A methionine on an exposed strand marks this site on a DUF4468 domain-containing protein from Psychrobacter. A 76-residue minibinder lays its first strand alongside, pairing backbone to backbone. Every structure and binding effect here comes from computational prediction rather than measurement.

Target: MRNTFLAVTAASFLAVTGCATMEQVKQPPMTQYQKVIDIPNTSKDEVYEGARQWFAKSFRDSNSVLRYQDKESGSIIGKGNAKMSCSGMACIGTPRNLQFTVKVDAKDNRARITFDDLMIHTPYNYNSGIPIPESTSKLLLDEEKENAKKLLDSTVDRFSNDIKVTSNGNDNW

Starting binder: MEVIAYKFTTEDGKVLDVYVIAPDDGDPKIPIPIKVAGLKSLVEKYADEIRRTLLENGFDMRFVPSKNDGAYFYPN

Predicted complex (target, then binder):
């Protein structure tokens, strides 16, 4: 009886108040995305060279910079920037980019690709003639995380296909 | 600049995403917009409620509609 009254009273109080609230998003940010790609019949050196070529093709523009290459360790690190798709109620008319550090680690018959330091970049822009400053943000909202996963999934698929083509296509020119 | 994300729950239960752009160095002369994401008609419907809530939290802001979805509030 008392617990039933307390539960009903609490629900009625929340419904009756009708107060607006503003609560900071506290959930942990998405900071990393990682995949391992199987590449059969491909040596570590061949995987590394395929990854090196993928970096060269994928980051031609000035927004991306190679940071580290070590053939002996089989590791390549670069920074990348990619336009985010916009969907749902979080779609803002302002362009947004996903920024990341990307690392590829090569081994016999596989590559590991790691996107780290994930951030959303909003370029300087205007609203009705009023400036909007350039900013960066962590990926806190589920919609942001989902959009980033879609972008990174498609990026990994292209990486995987490019490495496999590089390994197989050199003999047919 | 850093962006802080909030969930704004209206009096009738709608949820809007609010982004506050915060300066690192605290220059008080720079306009600091608050962006509200959502359909233009929805944001406009709740603009007064959002403005009042911001004021209660110490942010005296004016609503500036956008051509696109979402809108901005700017300091008075």
């Amino acid at each position: 009886m008392r617990n039933t009254f307390l539960a009903v009273t609490a629900a009625s109080f929340l419904a009756v108040t009708g107060c607006a609230t503003m609560e900071q998003v506290k959930q942990p940010p998405m900071t990393q995305y990682q995949k391992v790609i199987d590449i059969p019949n491909t040596s570590k050196d061949e995987v590394y060279e395929g990854a090196r070529q993928w970096f060269a093709k994928s980051f031609r523009d000035s927004n991306s910079v190679l940071r580290y290459q070590d053939k002996e360790s089989g590791s390549i690190i670069g920074k990348g920037n990619a336009k985010m798709s916009c969907s749902g109620m979080a779609c803002i008319g302002t362009p947004r980019n996903l920024q990341f550090t990307v690392k590829v680690d090569a081994k016999d018959n596989r590559a590991r690709i790691t996107f780290d330091d994930l951030m959303i970049h909003t370029p300087y822009n205007y609203n009705s003639g009023i400036p909007i400053p350039e900013s960066t943000s962590k990926l806190l909202l589920d919609e942001e995380k989902e959009n980033a996963k879609k972008l990174l999934d498609s990026t990994v698929d292209r990486f995987s296909n490019d490495i496999k083509v590089t390994s197989n296509g050199n003999d047919n020119w | 600049m850093e962006v802080i994300a909030y969930k704004f729950t209206t009096e009738d239960g709608k949820v809007l995403d609010v982004y506050v752009i915060a300066p690192d160095d605290g220059d008080p002369k720079i306009p600091i917009p608050i962006k509200v994401a959502g359909l233009k008609s929805l944001v406009e419907k709740y603009a007064d409620e959002i403005r009042r809530t911001l004021l209660e939290n110490g942010f005296d802001m004016r609503f500036v509609p956008s051509k696109n979805d979402g809108a901005y509030f700017y300091p008075n």

That methionine is the target's Met22, touched by binder Tyr6, Phe8 and Leu54. The binder also reaches a second target patch, from Asn127 to Ser137. Each mutant makes its swaps in the current lead, the best binder so far.

Binding-wise, Phe8→Ser + Tyr72→Gly is predicted to be badly impaired, with no reliable pose. Binder Phe8 covered target Ala20 and Met22, while Tyr72 lay against target Asn127 and Ile132 and hydrogen-bonded to Thr94. Removing both rings probably strips too much packing surface.

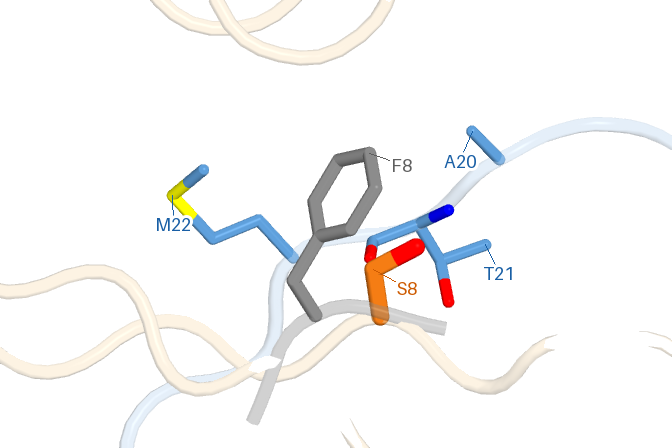
Phe8→Ser overlaid on the earlier pose near target Ala20, Thr21 and Met22, with the old side chain gray, the new orange and target residues blue. The close-ups each come from a single predicted structure, whose polar contacts are dashed; the discussion ignores those that don't recur across predictions.

Following Ala5→Gly + Ala37→Lys, the binder is expected to hold far less tightly, and its placement becomes uncertain. Ala5 paired with target Val25, and flexible glycine may loosen that strand. Lysine also puts a long, charged chain where Ala37 grazed target Met89 and Ala90.

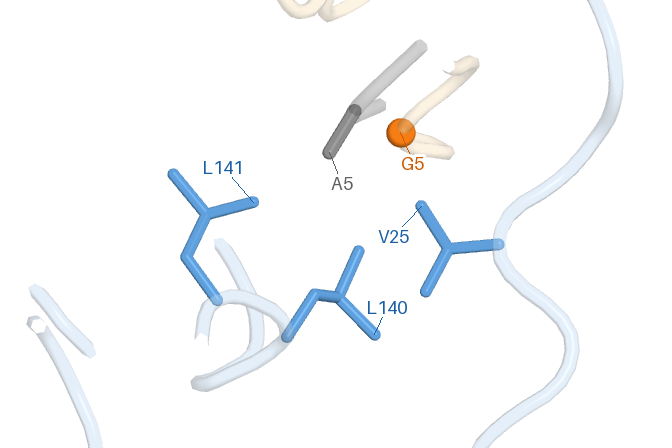
Ala5→Gly near target Val25, Leu140 and Leu141.

The short version for Tyr6→Arg + Phe8→Leu: likely worse binding, without a dependable pose. Tyr6 spanned target Met22, Glu23 and Gln24, and arginine may be a poor substitute for its ring, though the neighboring swap clouds the blame.

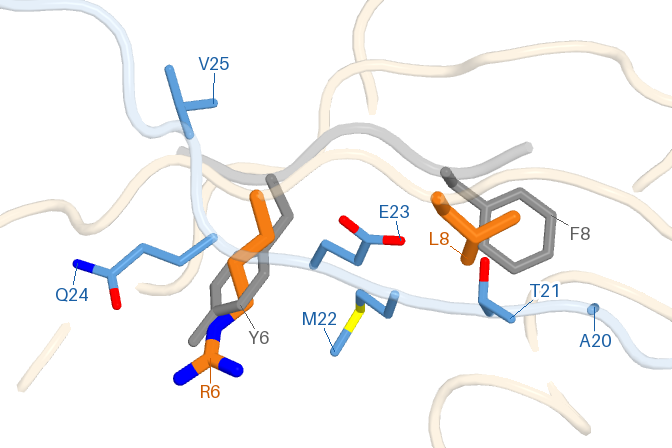
Tyr6→Arg + Phe8→Leu along target Ala20 to Val25.

The Lys7→Arg + Leu42→Phe mutant is predicted to be severely impaired and finds no convincing pose. Lys7 paired with target Glu23 and touched Val25, while Leu42 had no consistent target contact. Arginine keeps the charge, and the contacts don't explain the loss.

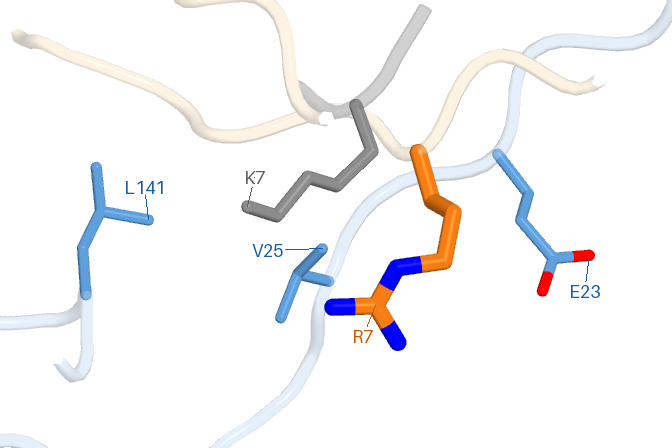
Lys7→Arg near target Glu23, Val25 and Leu141.

With Ala5→Leu + Val64→Ile, the binder should grip more tightly, by prediction, and this becomes the current lead. Leu5 keeps the backbone bond to target Val25 and now reaches Leu140 and Leu141 too, while Ile64 only skims target Ile130, which valine rested on. Filling the hydrophobic patch by position 5 is the likelier source of the gain.

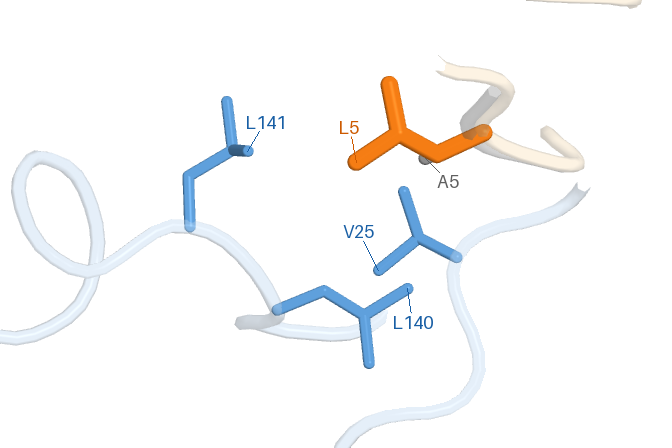
Ala5→Leu with target Val25, Leu140 and Leu141.

For Met1→Glu + Glu49→Lys, the forecast is much worse binding. Met1 lay on target Pro133 and Ser135 and made a backbone bond to Thr136; glutamate holds none of this, perhaps because charge suits the proline surface poorly. Lys49 also loosens the contact with target Ala20.

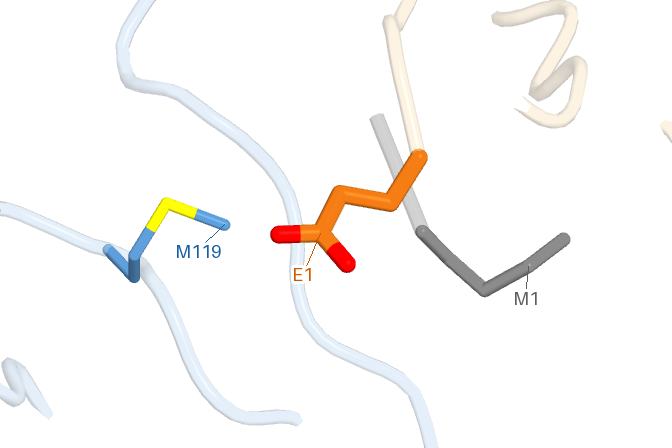
Met1→Glu near target Met119, with the old binder overlaid on the new pose.

Predicted binding is heavily impaired by Leu54→Glu + Tyr74→His, and no clear pose emerges. Leu54 touched target Met22, and Tyr74 covered target Ile130 and Ile132. A charge and a smaller, more polar ring plausibly fit these greasy partners badly.

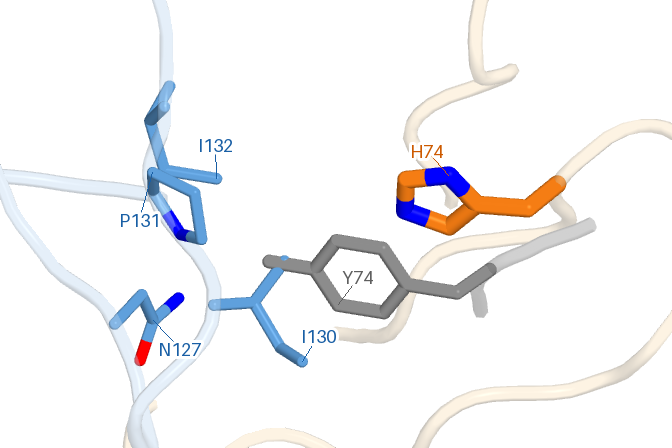
Tyr74→His near target Asn127, Ile130, Pro131 and Ile132.

After Glu49→Arg + Asn57→Asp, the binder is expected to attach far more weakly. The two helix positions lose their contacts with target Ala20 and Met22, respectively, and binder Lys35 loses its hydrogen bond to target Thr94. Aspartate's charge may be unwelcome beside methionine.

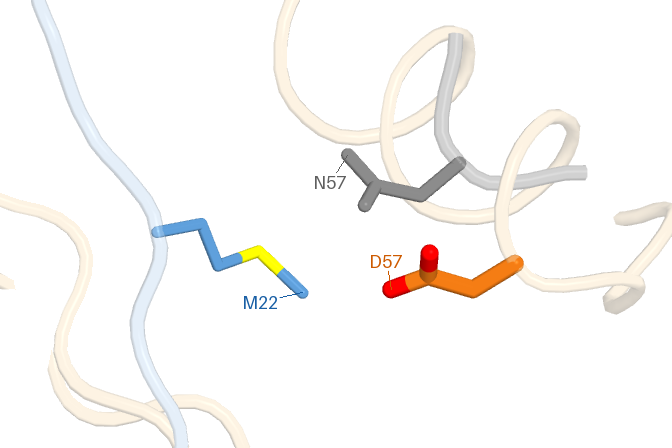
Asn57→Asp near target Met22.

In brief, Glu2→Asn + Tyr6→Arg likely binds much worse, with no trustworthy pose. Glu2 only brushed target Thr136, whereas Tyr6 lay across target Met22 to Gln24. Arginine at position 6 has now fared poorly with two different partners, making it the stronger suspect.

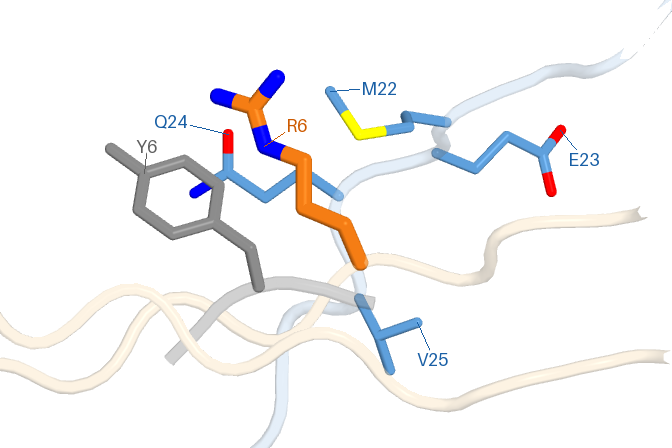
Tyr6→Arg near target Met22, Glu23, Gln24 and Val25.

Modelled binding is essentially unchanged for Glu11→Lys + Lys67→Glu, so the lead stays. Lys11 still touches target Cys19 and Ala20 and adds Gly18, while position 67 gives up a faint contact with target Asn127. These loops seem to tolerate charge reversal, unless the effects cancel.

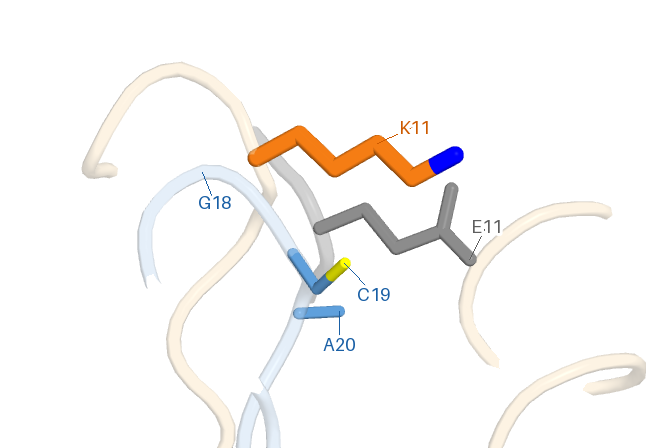
Glu11→Lys with target Gly18, Cys19 and Ala20.

Following Val18→Ala + Tyr19→Met, the binder is predicted to hold much less tightly and has no settled placement. Tyr19 hydrogen-bonded to target Arg96, which methionine cannot readily copy. Val18 hardly met target Met22, but alanine may weaken the binder's own sheet.

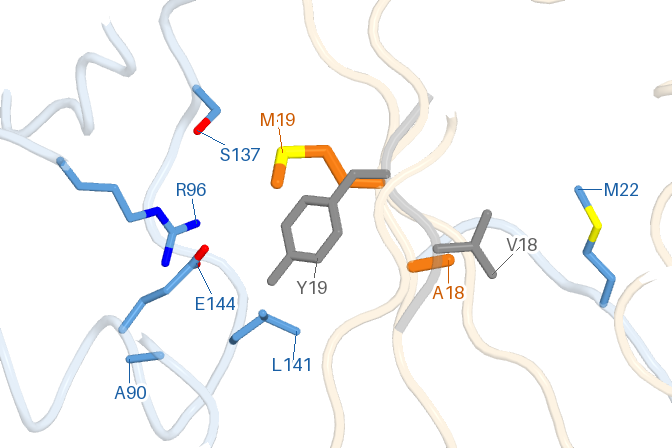
Val18→Ala + Tyr19→Met near target Met22, Ala90, Arg96, Ser137, Leu141 and Glu144.

The short version for Glu2→Lys + Pro33→Met: likely better binding, and a new lead. Pro33 touched only target Pro133, while the longer methionine also reaches Ile132. Lys2 still just grazes target Thr136, so the added hydrophobic packing is the more visible explanation, though contacts shift elsewhere too.

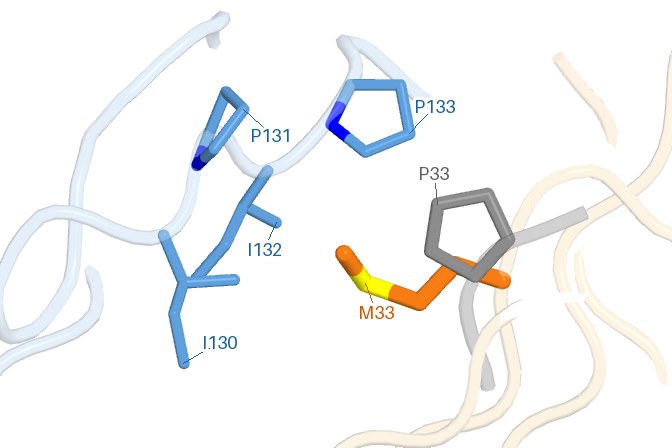
Pro33→Met with target Ile130, Pro131, Ile132 and Pro133.

The Thr53→Tyr + Phe59→Trp variant comes out impaired in the prediction. Tyr53 extends from target Ala20 to Thr21 and Met22, hydrogen-bonding to the latter's backbone, and Trp59 keeps phenylalanine's contact with that methionine. Binder Glu49 loses target Ala20, however. Two bigger rings may crowd the site despite the extra contacts.

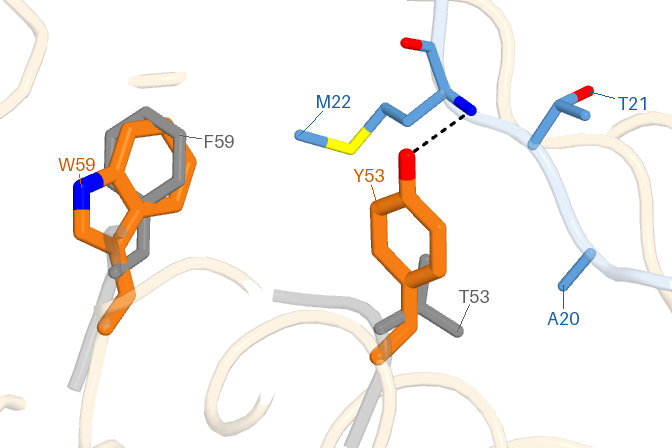
Thr53→Tyr + Phe59→Trp around target Ala20, Thr21 and Met22.

With Ile21→Leu + Phe59→Ser, expect a far weaker hold on the target. Leu21 keeps isoleucine's contact with target Pro133, but Ser59 no longer reaches target Met22, and binder Met1 loses its bond to target Thr136. Uncovering the target's methionine is a plausible cause.

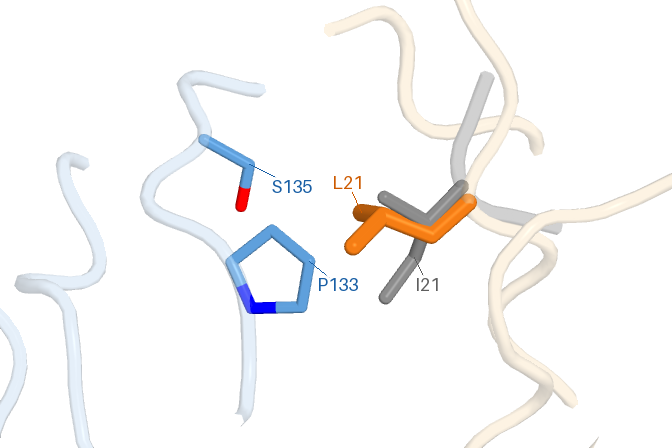
Ile21→Leu near target Pro133 and Ser135.

For Phe8→Leu + Gly70→Pro, the prediction is better binding, and the lead passes to this mutant. Leu8 gives up phenylalanine's packing on target Ala20 and only skirts Thr21 and Met22. Pro70 meets target Gly93, where glycine had no lasting contact, and may stiffen the binder's loop. Leucine's success here further implicates Tyr6→Arg in their earlier pairing.

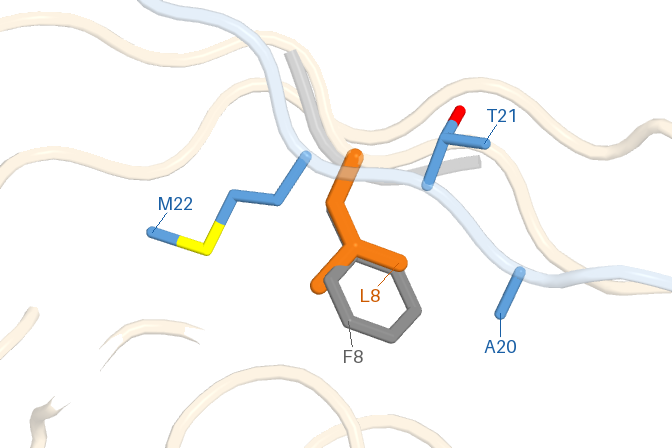
Phe8→Leu near target Ala20, Thr21 and Met22.

Binding-wise, Thr10→Ile + Tyr72→Thr is modelled as sharply impaired. Position 10 stays marginal, trading a light touch on target Ala20 for one on Cys19. Thr72 loses tyrosine's contacts with target Asn127 and Ile132, and the pose shifts, suggesting that the ring helps seat the binder.

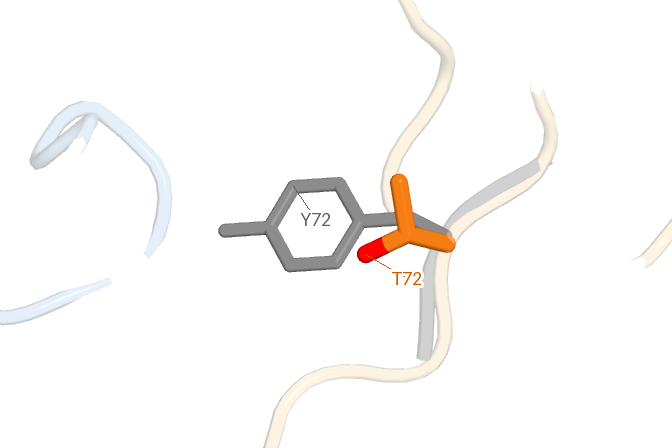
Tyr72→Thr, with the old binder overlaid on the new pose.

After Ile4→Met + Ala37→Tyr, the binder is predicted to hold far less tightly, with no credible pose. Ile4 rested on target Gln24, and Ala37 sat just off target Met89 and Ala90. As with lysine earlier, a large side chain at 37 may lack room, although neither was tried alone.

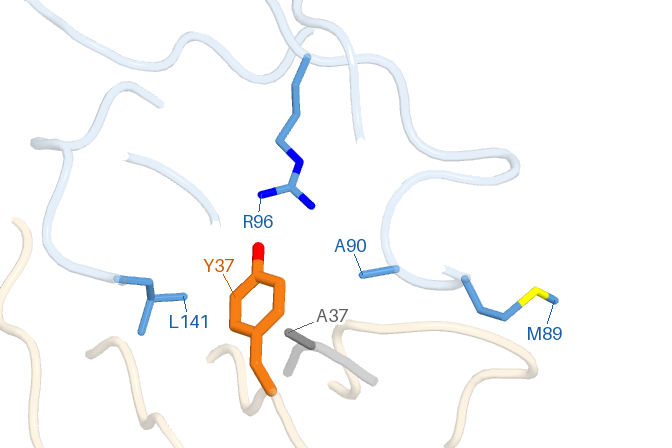
Ala37→Tyr near target Met89, Ala90, Arg96 and Leu141.

The best design overall carries Glu2→Lys + Ala5→Leu + Phe8→Leu + Pro33→Met + Val64→Ile + Gly70→Pro. It is predicted to bind far better than the start, with a confidently modelled interface.

Final binder: MKVILYKLTTEDGKVLDVYVIAPDDGDPKIPIMIKVAGLKSLVEKYADEIRRTLLENGFDMRFIPSKNDPAYFYPN

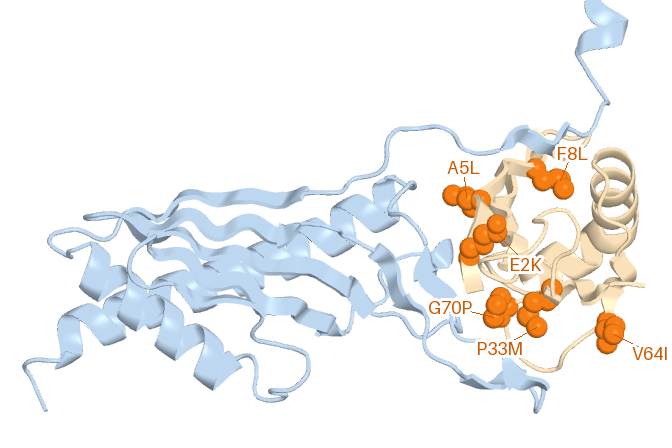
The final complex, target pale blue and binder pale orange, with side chains that differ from the start as orange spheres.

So what does this target want? The predictions favor a binder strand whose positions 5, 7 and 9 pair with the backbone of target Val25, Glu23 and Thr21, with hydrophobic side chains filling in around it. Binder Leu5 reaches target Leu140 and Leu141, while Tyr6, Leu54, Asn57 and Phe59 give target Met22 an uncharged surround. At the second patch, they favor binder Met1 and Met33 against target Pro133, and the rings of Tyr72 and Tyr74 against target Ile132 and Ile130. Binder Tyr19 supplies a hydrogen bond, now to target Glu144, and Pro70 sits against target Gly93.

The predictions discourage new charges at binder positions 1, 6, 54 and 57, positive charge at 49, small residues at 59 and 72, bulk at 37, and enlarging 53 and 59 together. Since every swap came with a partner, these preferences for single positions remain inferences.